Side-chain swaps in a minibinder against a cyanobacterial acetyltransferase

A tryptophan, the only one in the target, lies in a helix at a site it shares with tyrosines, histidines and arginines. The target was a GNAT family N-acetyltransferase from Cyanophyceae, and the binder had 68 residues. All structures and binding changes were computed, not measured.

Target sequence: MLIRNYQVSDAKAVIDVYKNAIMEIASEAYDRKQVEIWSSYPKDIDQFTKRLRMGITLVAVDGNNIAAFGQLHPANHIDLLFTAKDYYRQGYATAIYQQLEDEALRQGVNCLYTEASRISKYFFLKQGFTIIEPETVLLRGVGFERFRMEKVI

Starting binder: QFIKNYKKYTLEEFQELFRNSGHPVHLFYKFLELLLKEGKITEEQFEDFYFSDYEEGLEKAYNIAKSQ

Here is the predicted structure of the unmutated complex.
Amino acid sequence: MLIRNYQVSDAKAVIDVYKNAIMEIASEAYDRKQVEIWSSYPKDIDQFTKRLRMGITLVAVDGNNIAAFGQLHPANHIDLLFTAKDYYRQGYATAIYQQLEDEALRQGVNCLYTEASRISKYFFLKQGFTIIEPETVLLRGVGFERFRMEKVI
Amino acid sequence: QFIKNYKKYTLEEFQELFRNSGHPVHLFYKFLELLLKEGKITEEQFEDFYFSDYEEGLEKAYNIAKSQ
């Protein structure tokens, strides 16, 4: 397992990981309408690649494949963390998360925040996060539950 | 609290309040929800800003809302 900084040449593969993770994992916890809406993003590839260049974005690589990616932005916020479907439960998300936490510590951060899905909240609970509150986001009139979470580091 | 009073601040002041809040992304989402509820942004703009980088989305949303 190699973890390195995201490069612009990774954009297509990272977007595929993002979309496929949603289509495959979310279908077990979300209805068809929710999956269709959520998996339709990003709509603007250039905007998403700009987002990926912000803060610290890491990719986990297995040969020529991107197994997972994650982003710390701003320095106290886990903005993105996704694993490719073929790499689930193999420690890739944990490895990326730990490097992002280490970077937050190096920057003097003492509390991390994230907005987890129904699925990813269990990952973050395992990493020592606690739930601050549940929330609902409306996208095209359809509700998506998420969880504000925090961890003192 | 300060997101309801966004019109009182310049863009730079508003951005600084977000940076100093300790949870700028959460407050950014609350600001977008407020603007949508007030009719200051469309559903399409909400989605666009929601999935953008928070700093870029905040600037765009503020400029649209302040201009009204």
């Amino acid at each position: 397992m190699l973890i390195r900084n995201y490069q612009v040449s990774d954009a297509k593969a990272v977007i595929d990981v993002y979309k496929n993770a949603i289509m495959e994992i979310a279908s077990e916890a979300y209805d068809r309408k929710q999956v269709e809406i959520w998996s339709s993003y990003p709509k603007d590839i250039d905007q998403f690649t700009k987002r990926l260049r912000m803060g610290i974005t890491l990719v986990a690589v297995d040969g020529n494949n991107i197994a997972a990616f994650g982003q710390l932005h701003p320095a106290n916020h886990i903005d993105l963390l996704f694993t490719a479907k073929d790499y689930y439960r193999q420690g890739y998300a944990t490895a990326i998360y730990q490097q992002l936490e280490d970077e937050a510590l190096r920057q003097g951060v003492n509390c991390l925040y994230t907005e987890a899905s129904r699925i990813s909240k269990y990952f973050f609970l395992k990493q020592g996060f606690t739930i601050i509150e549940p929330e609902t986001v409306l996208l095209r009139g359809v509700g998506f539950e998420r969880f504000r979470m925090e961890k003192v580091i | 609290q300060f997101i309801k009073n966004y019109k009182k601040y310049t863009l730079e002041e508003f951005q600084e309040l977000f940076r100093n809040s300790g949870h700028p992304v959460h407050l950014f989402y609350k600001f977008l929800e407020l603007l949508l509820k007030e009719g200051k942004i469309t559903e399409e703009q909400f989605e666009d800003f929601y999935f953008s980088d928070y700093e870029e989305g905040l600037e765009k949303a503020y400029n649209i809302a302040k201009s009204q």

Each step altered the reference, the best design up to that point. Swapped residues belong to the binder, and the partners they touch belong to the target.

The first step was K30R+E47D. Lys30 grazed target Glu135, while Glu47 hydrogen-bonded to Tyr41 and formed salt bridges with Lys43 and Arg140. Predicted affinity fell, and the start remained the reference. Arg30 found no steady partner. The shorter Asp47 kept Tyr41 and Arg140 but lost Lys43, a possible contributor to the decline.

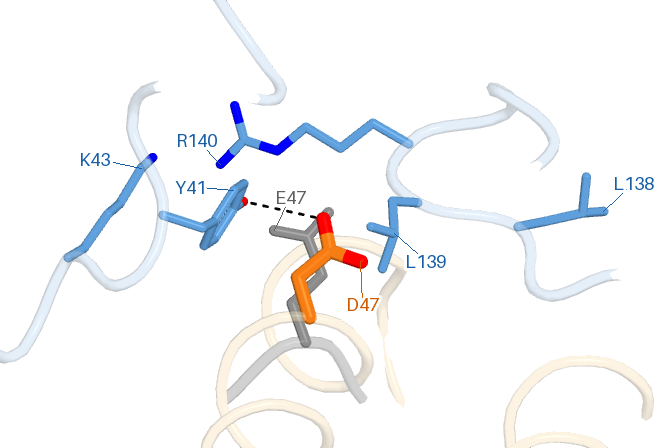
E47D, with the old side chain in gray, the new one in orange, and target residues including Tyr41, Lys43 and Arg140 in blue. Throughout, dashed lines are the polar contacts of just the one model drawn; the description keeps to bonds found in a majority of the models.

In H23Q+F51W, loop residue His23 had only brushed target Arg148, and Phe51 in helix 4 had rested against Tyr41 and Leu139. The pair was predicted to be neutral and was not kept. Gln23 hydrogen-bonded to Arg148 and met Tyr113, while Trp51 lost Leu139 but retained a backbone hydrogen bond to target Arg51. Gains and losses may have cancelled.

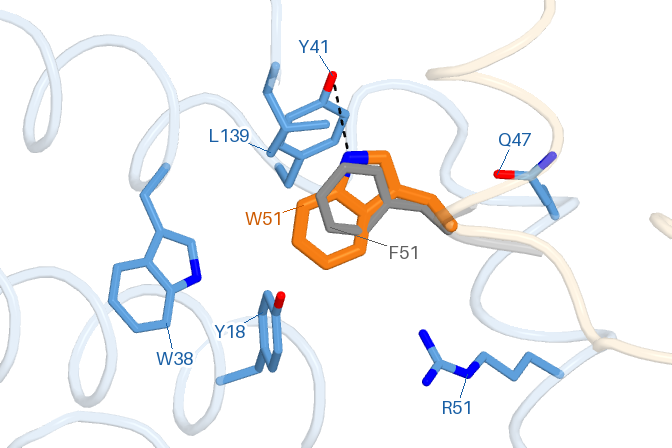
F51W beside target Trp38, Tyr41, Arg51 and Leu139.

E33K+E43D replaced glutamates that lay marginally against target Thr136 and Arg140, respectively. Predicted affinity held level, and the reference stood. Neither new residue made a lasting contact, suggesting that both positions were peripheral.

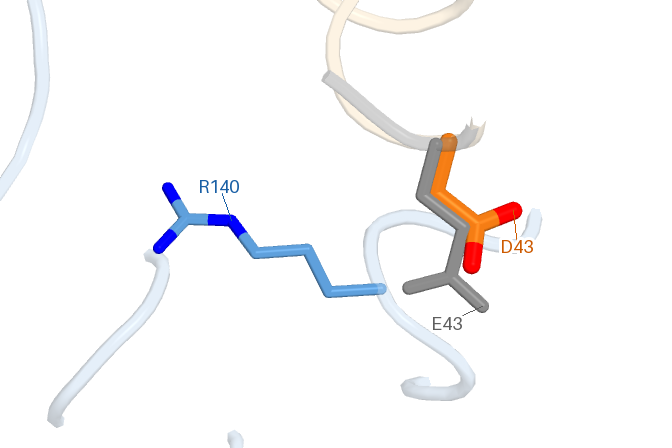
E43D near target Arg140.

H23Q+E47G changed the histidine near target Arg148 and the glutamate engaging Tyr41, Lys43 and Arg140. This variant was expected to be a stronger binder and became the reference. Gln23 again engaged Tyr113 and Arg148. Gly47 gave up the salt bridges, but binder Phe46 now reached Val137 and binder Phe51 reached Trp38. Removing the side chain may have let helix 4 settle closer, although neither swap was tested alone.

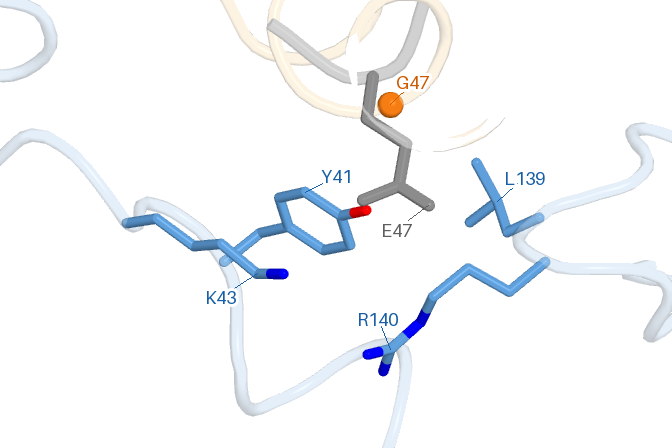
E47G with target Tyr41, Lys43, Leu139 and Arg140.

Next came D48N+Y54L. Asp48 lightly touched target Tyr41, Lys43 and Gln47, and Tyr54 in helix 5 lay against Pro74. The swaps were predicted to be strongly deleterious and were dropped. No reliable binding pose emerged, so contacts could not explain the result. Lost charge near Lys43 and lost ring packing on Pro74 were both possible causes.

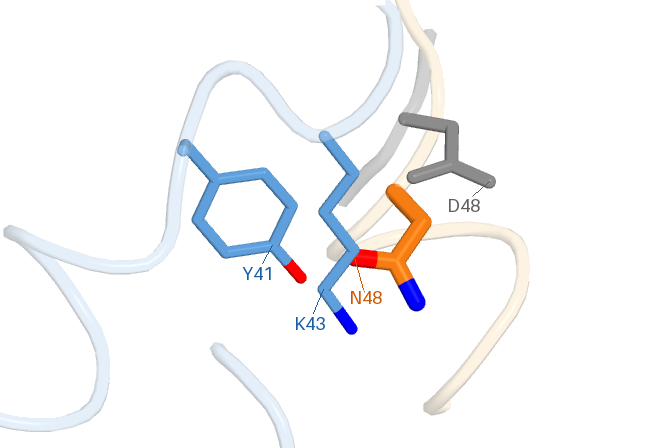
D48N, laid onto the earlier design's pose, near target Tyr41 and Lys43.

S52W+E56D altered a loop serine and a helix 5 glutamate that both contacted target Gln47, the latter through a hydrogen bond. Predicted affinity rose, and both swaps entered the reference. Trp52 stayed against Gln47, while Asp56 formed a salt bridge with Lys50. The broader ring, the new charge pair or both may have been responsible.

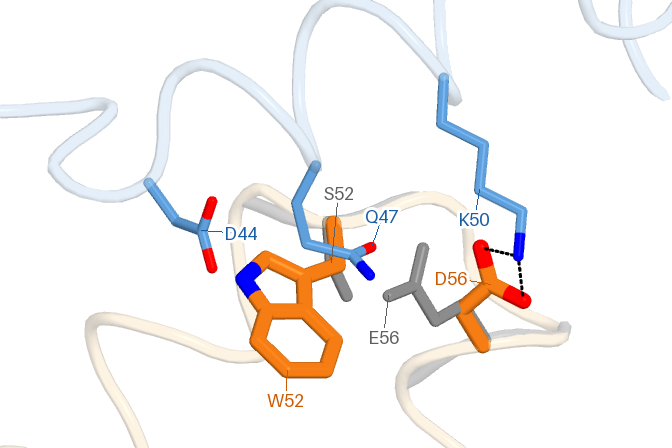
S52W+E56D with target Asp44, Gln47 and Lys50.

Y50L+D56Y replaced the tyrosine that packed against target Val137 and hydrogen-bonded to Arg146, along with the aspartate paired with Lys50. The change was expected to hurt severely and was discarded. Leu50 scarcely reached Val137 or Arg146, and Tyr56 moved to Gln47 with no salt bridge. Leucine probably lacked the reach and flat face of a ring, though the other swap may have added to the loss.

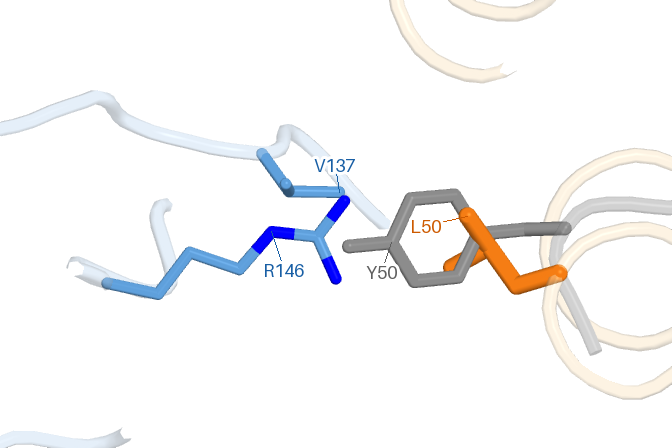
Y50L beside target Val137 and Arg146.

In G22M+Y50F, Gly22 had offered a backbone hydrogen bond to target Asn76, and Tyr50 had held Val137 and Arg146. The pair was predicted to be beneficial and was carried forward. Met22 kept the backbone bond and added packing against Tyr113. Phe50 lay against both Val137 and Arg146, suggesting that the ring mattered more than its hydroxyl.

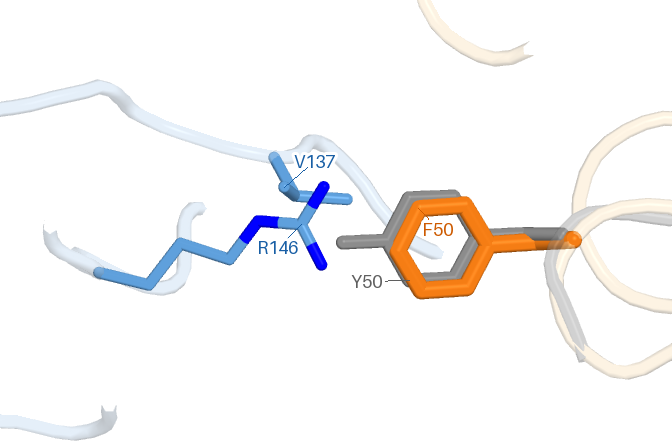
Y50F beside target Val137 and Arg146.

F46R+D53N changed Phe46, which covered target Val137 and Leu139, and Asp53, which touched Arg51 and Met54 and hydrogen-bonded to His73. A weaker binder was expected, so the reference was retained. Arg46 traded its packing for a hydrogen bond to the Leu138 backbone, and Asn53 lost the His73 bond. Charge probably suited the greasy strand poorly, while a neutral amide may have suited Arg51 less than an acid.

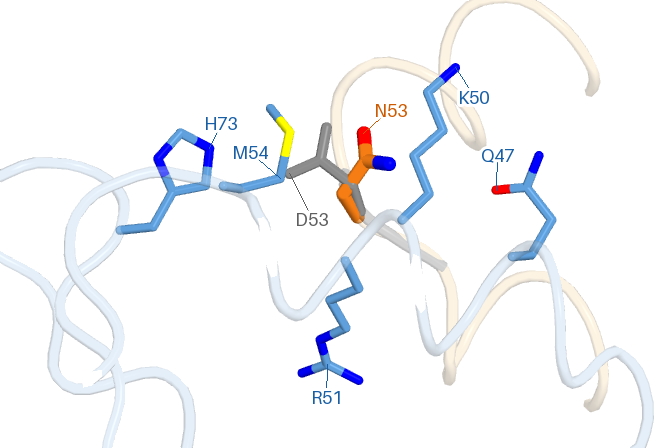
D53N among target Arg51, Met54 and His73.

M22P+E55Q involved the methionine contacting target Asn76 and Tyr113 and a glutamate that skimmed Met54. Predicted affinity was essentially unchanged, and neither swap was adopted. Pro22 preserved the backbone bond but left Tyr113, Gln55 stayed marginal, and binder Tyr54 gained His73. The methionine's packing therefore appeared dispensable.

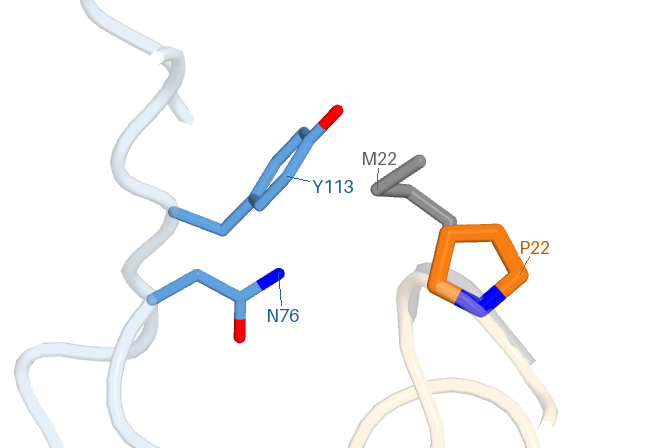
M22P with target Asn76 and Tyr113.

Y54H+D56Q exchanged the ring on target Pro74 and the acid paired with Lys50. The effect was predicted to be neutral, leaving the reference in place. His54 packed against His73 instead, and Gln56 only grazed Gln47. A smaller ring seemed acceptable here, and the salt bridge did not appear essential.

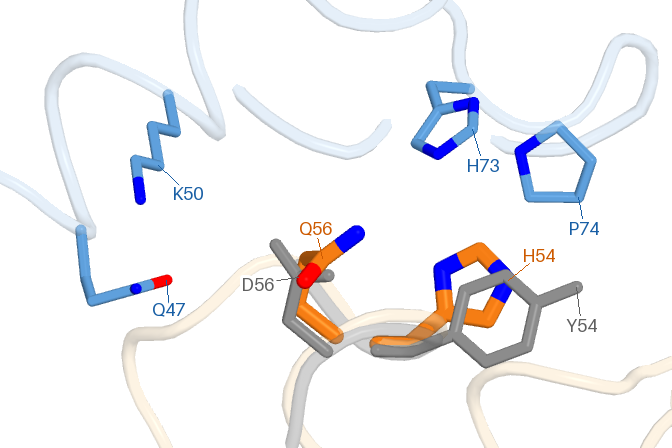
Y54H+D56Q with target Gln47, Lys50, His73 and Pro74.

The following step was H26K+D56E. His26 in helix 3 both leaned on and hydrogen-bonded to target Arg148, while Asp56 paired with Lys50. Predicted affinity dropped, and the variant was set aside. Lys26 lost the hydrogen bond and put a positive charge beside Arg148, and Glu56 missed Lys50. Since the salt bridge had just proved expendable in the model, position 26 was the likelier cause.

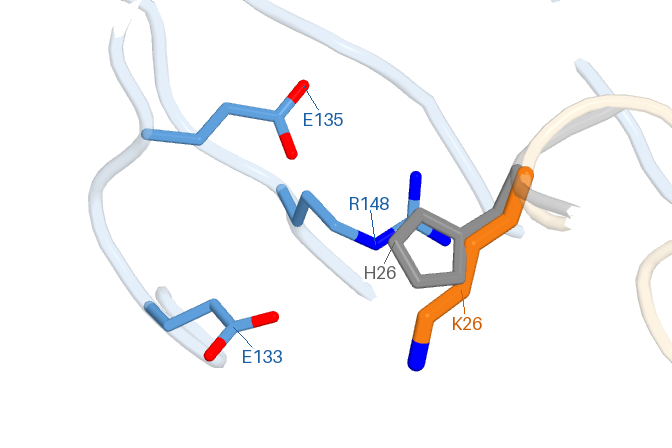
H26K near target Glu133, Glu135 and Arg148.

F46D+D48H replaced the phenylalanine on target Val137 and Leu139 and the aspartate loosely adjoining Tyr41 and Lys43. Predicted affinity fell steeply, and the swaps were rejected. The model gave no dependable pose from which to read contacts. An acid would plausibly fit the nonpolar patch badly, but this was also the second loss of pose to accompany removal of Asp48.

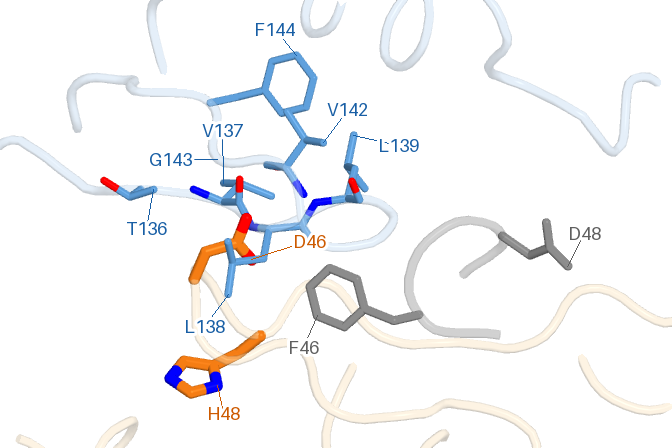
F46D+D48H, laid onto the earlier design's pose, with target Val137, Leu138 and Leu139.

In V25I+E43M, Val25 had sat against target His77 and Glu43 against Arg140. The pair was expected to hurt and was not retained. Ile25 added Pro74 and Met43 stayed on Arg140, while binder Tyr29 shifted from Glu115 and Arg146 toward Thr136 and Val137. Extra bulk may have displaced helix 3, but the contacts gave no clear explanation.

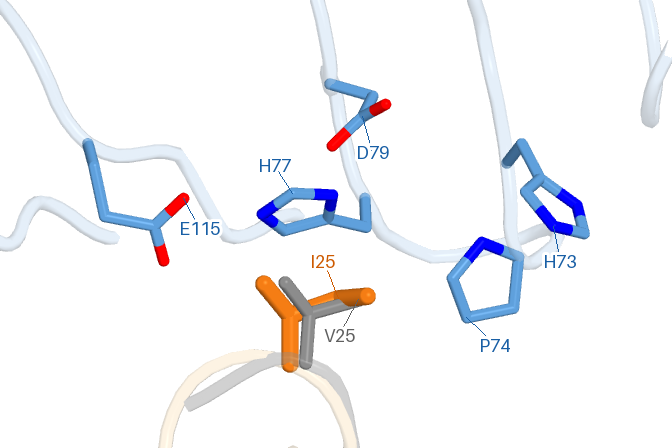
V25I with target Pro74, His77 and Glu115.

Q23N+Y29S shortened Gln23, which contacted target Tyr113 and Arg148, and Tyr29, which lay across Glu115 and Arg146. Predicted affinity stayed about the same, as did the reference. Asn23 kept Tyr113 and hydrogen-bonded to Glu115, Ser29 hydrogen-bonded to Arg146, and binder His26 and Lys30 engaged Glu135. These polar contacts may have offset the missing ring.

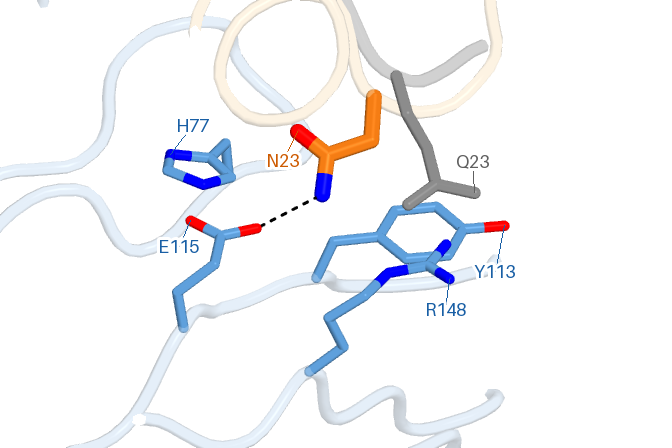
Q23N among target Tyr113, Glu115 and Arg148.

H26E+Y29D placed acids where histidine had met target Arg148 and tyrosine had met Glu115 and Arg146. This was predicted to be deleterious and was not carried forward. Glu26 formed a salt bridge with Arg148 and Asp29 with Arg146, but they also approached Glu133 and Glu135, respectively. On this surface of mixed charge, repulsion may have outweighed attraction.

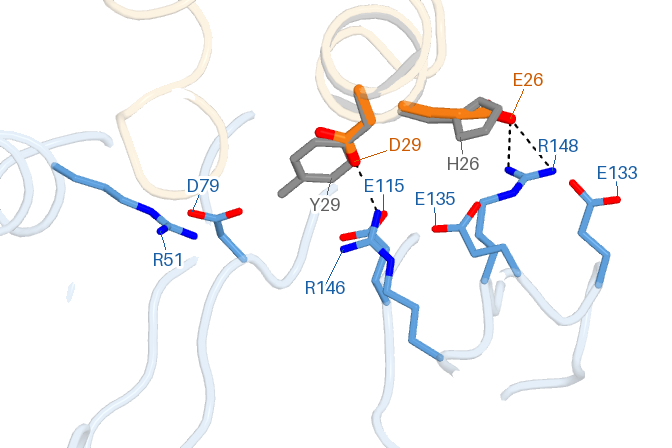
H26E+Y29D with target Glu133, Glu135, Arg146 and Arg148.

G47E+W52S restored starting residues in place of the glycine bordering target Tyr41 and Leu139 and the tryptophan on Gln47. The variant was expected to be a weaker binder, and the reference was kept. Glu47 regained its hydrogen bond and salt bridges, and Ser52 still touched Gln47, but binder Met22 lost its packing on Tyr113 and Asp56 its packing on Lys50. The restored charge pairs seemed not to compensate for a poorer overall fit.

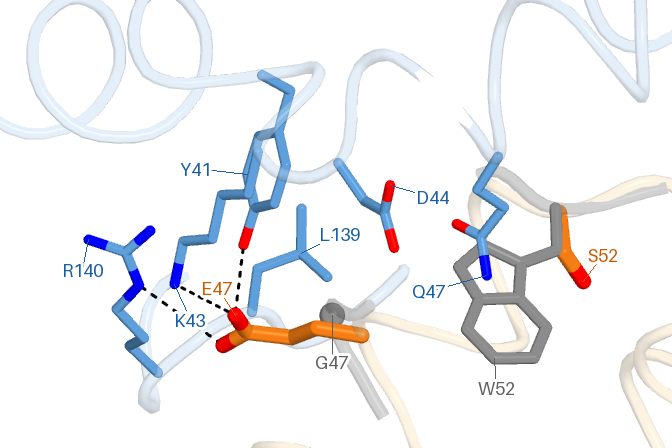
G47E+W52S with target Tyr41, Lys43, Gln47 and Arg140.

The best design was the reference from the eighth step, carrying G22M+H23Q+E47G+Y50F+S52W+E56D. It had a confidently modelled interface and was expected to be a much stronger binder than the start.

Final binder: QFIKNYKKYTLEEFQELFRNSMQPVHLFYKFLELLLKEGKITEEQFGDFFFWDYEDGLEKAYNIAKSQ

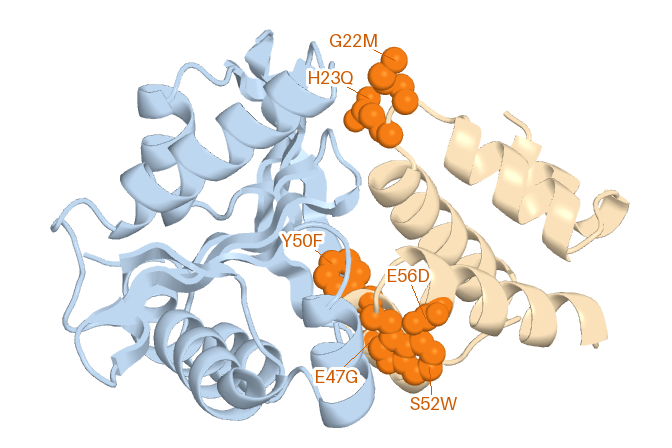
The final complex, with the target in pale blue, the binder in pale orange and side chains that differ from the start as orange spheres.

Because swaps came in pairs, preferences at single positions remained inferences. The predictions favored aromatic rings at binder positions 46, 50 and 51, covering target Val137, Leu139, Arg146, Tyr41 and Trp38, together with glycine at 47 and tryptophan at 52. They also favored keeping Asp48, Asp53 by target Arg51 and His73, and a ring at 54 near Pro74 and His73. Aspartate at 56 could pair with target Lys50, although glutamine was tolerated.

Elsewhere, the modelled interface favored a backbone hydrogen bond from position 22 to target Asn76, an amide at 23 against Tyr113, valine at 25, histidine at 26 against Arg148, and an uncharged hydroxyl-bearing residue at 29. The predictions argued against charge at 26 or 46, an acid at 29 or 47, and leucine at 50 or 54. Extra salt bridges did not reliably raise predicted affinity, particularly where the target's arginines had glutamates for neighbors.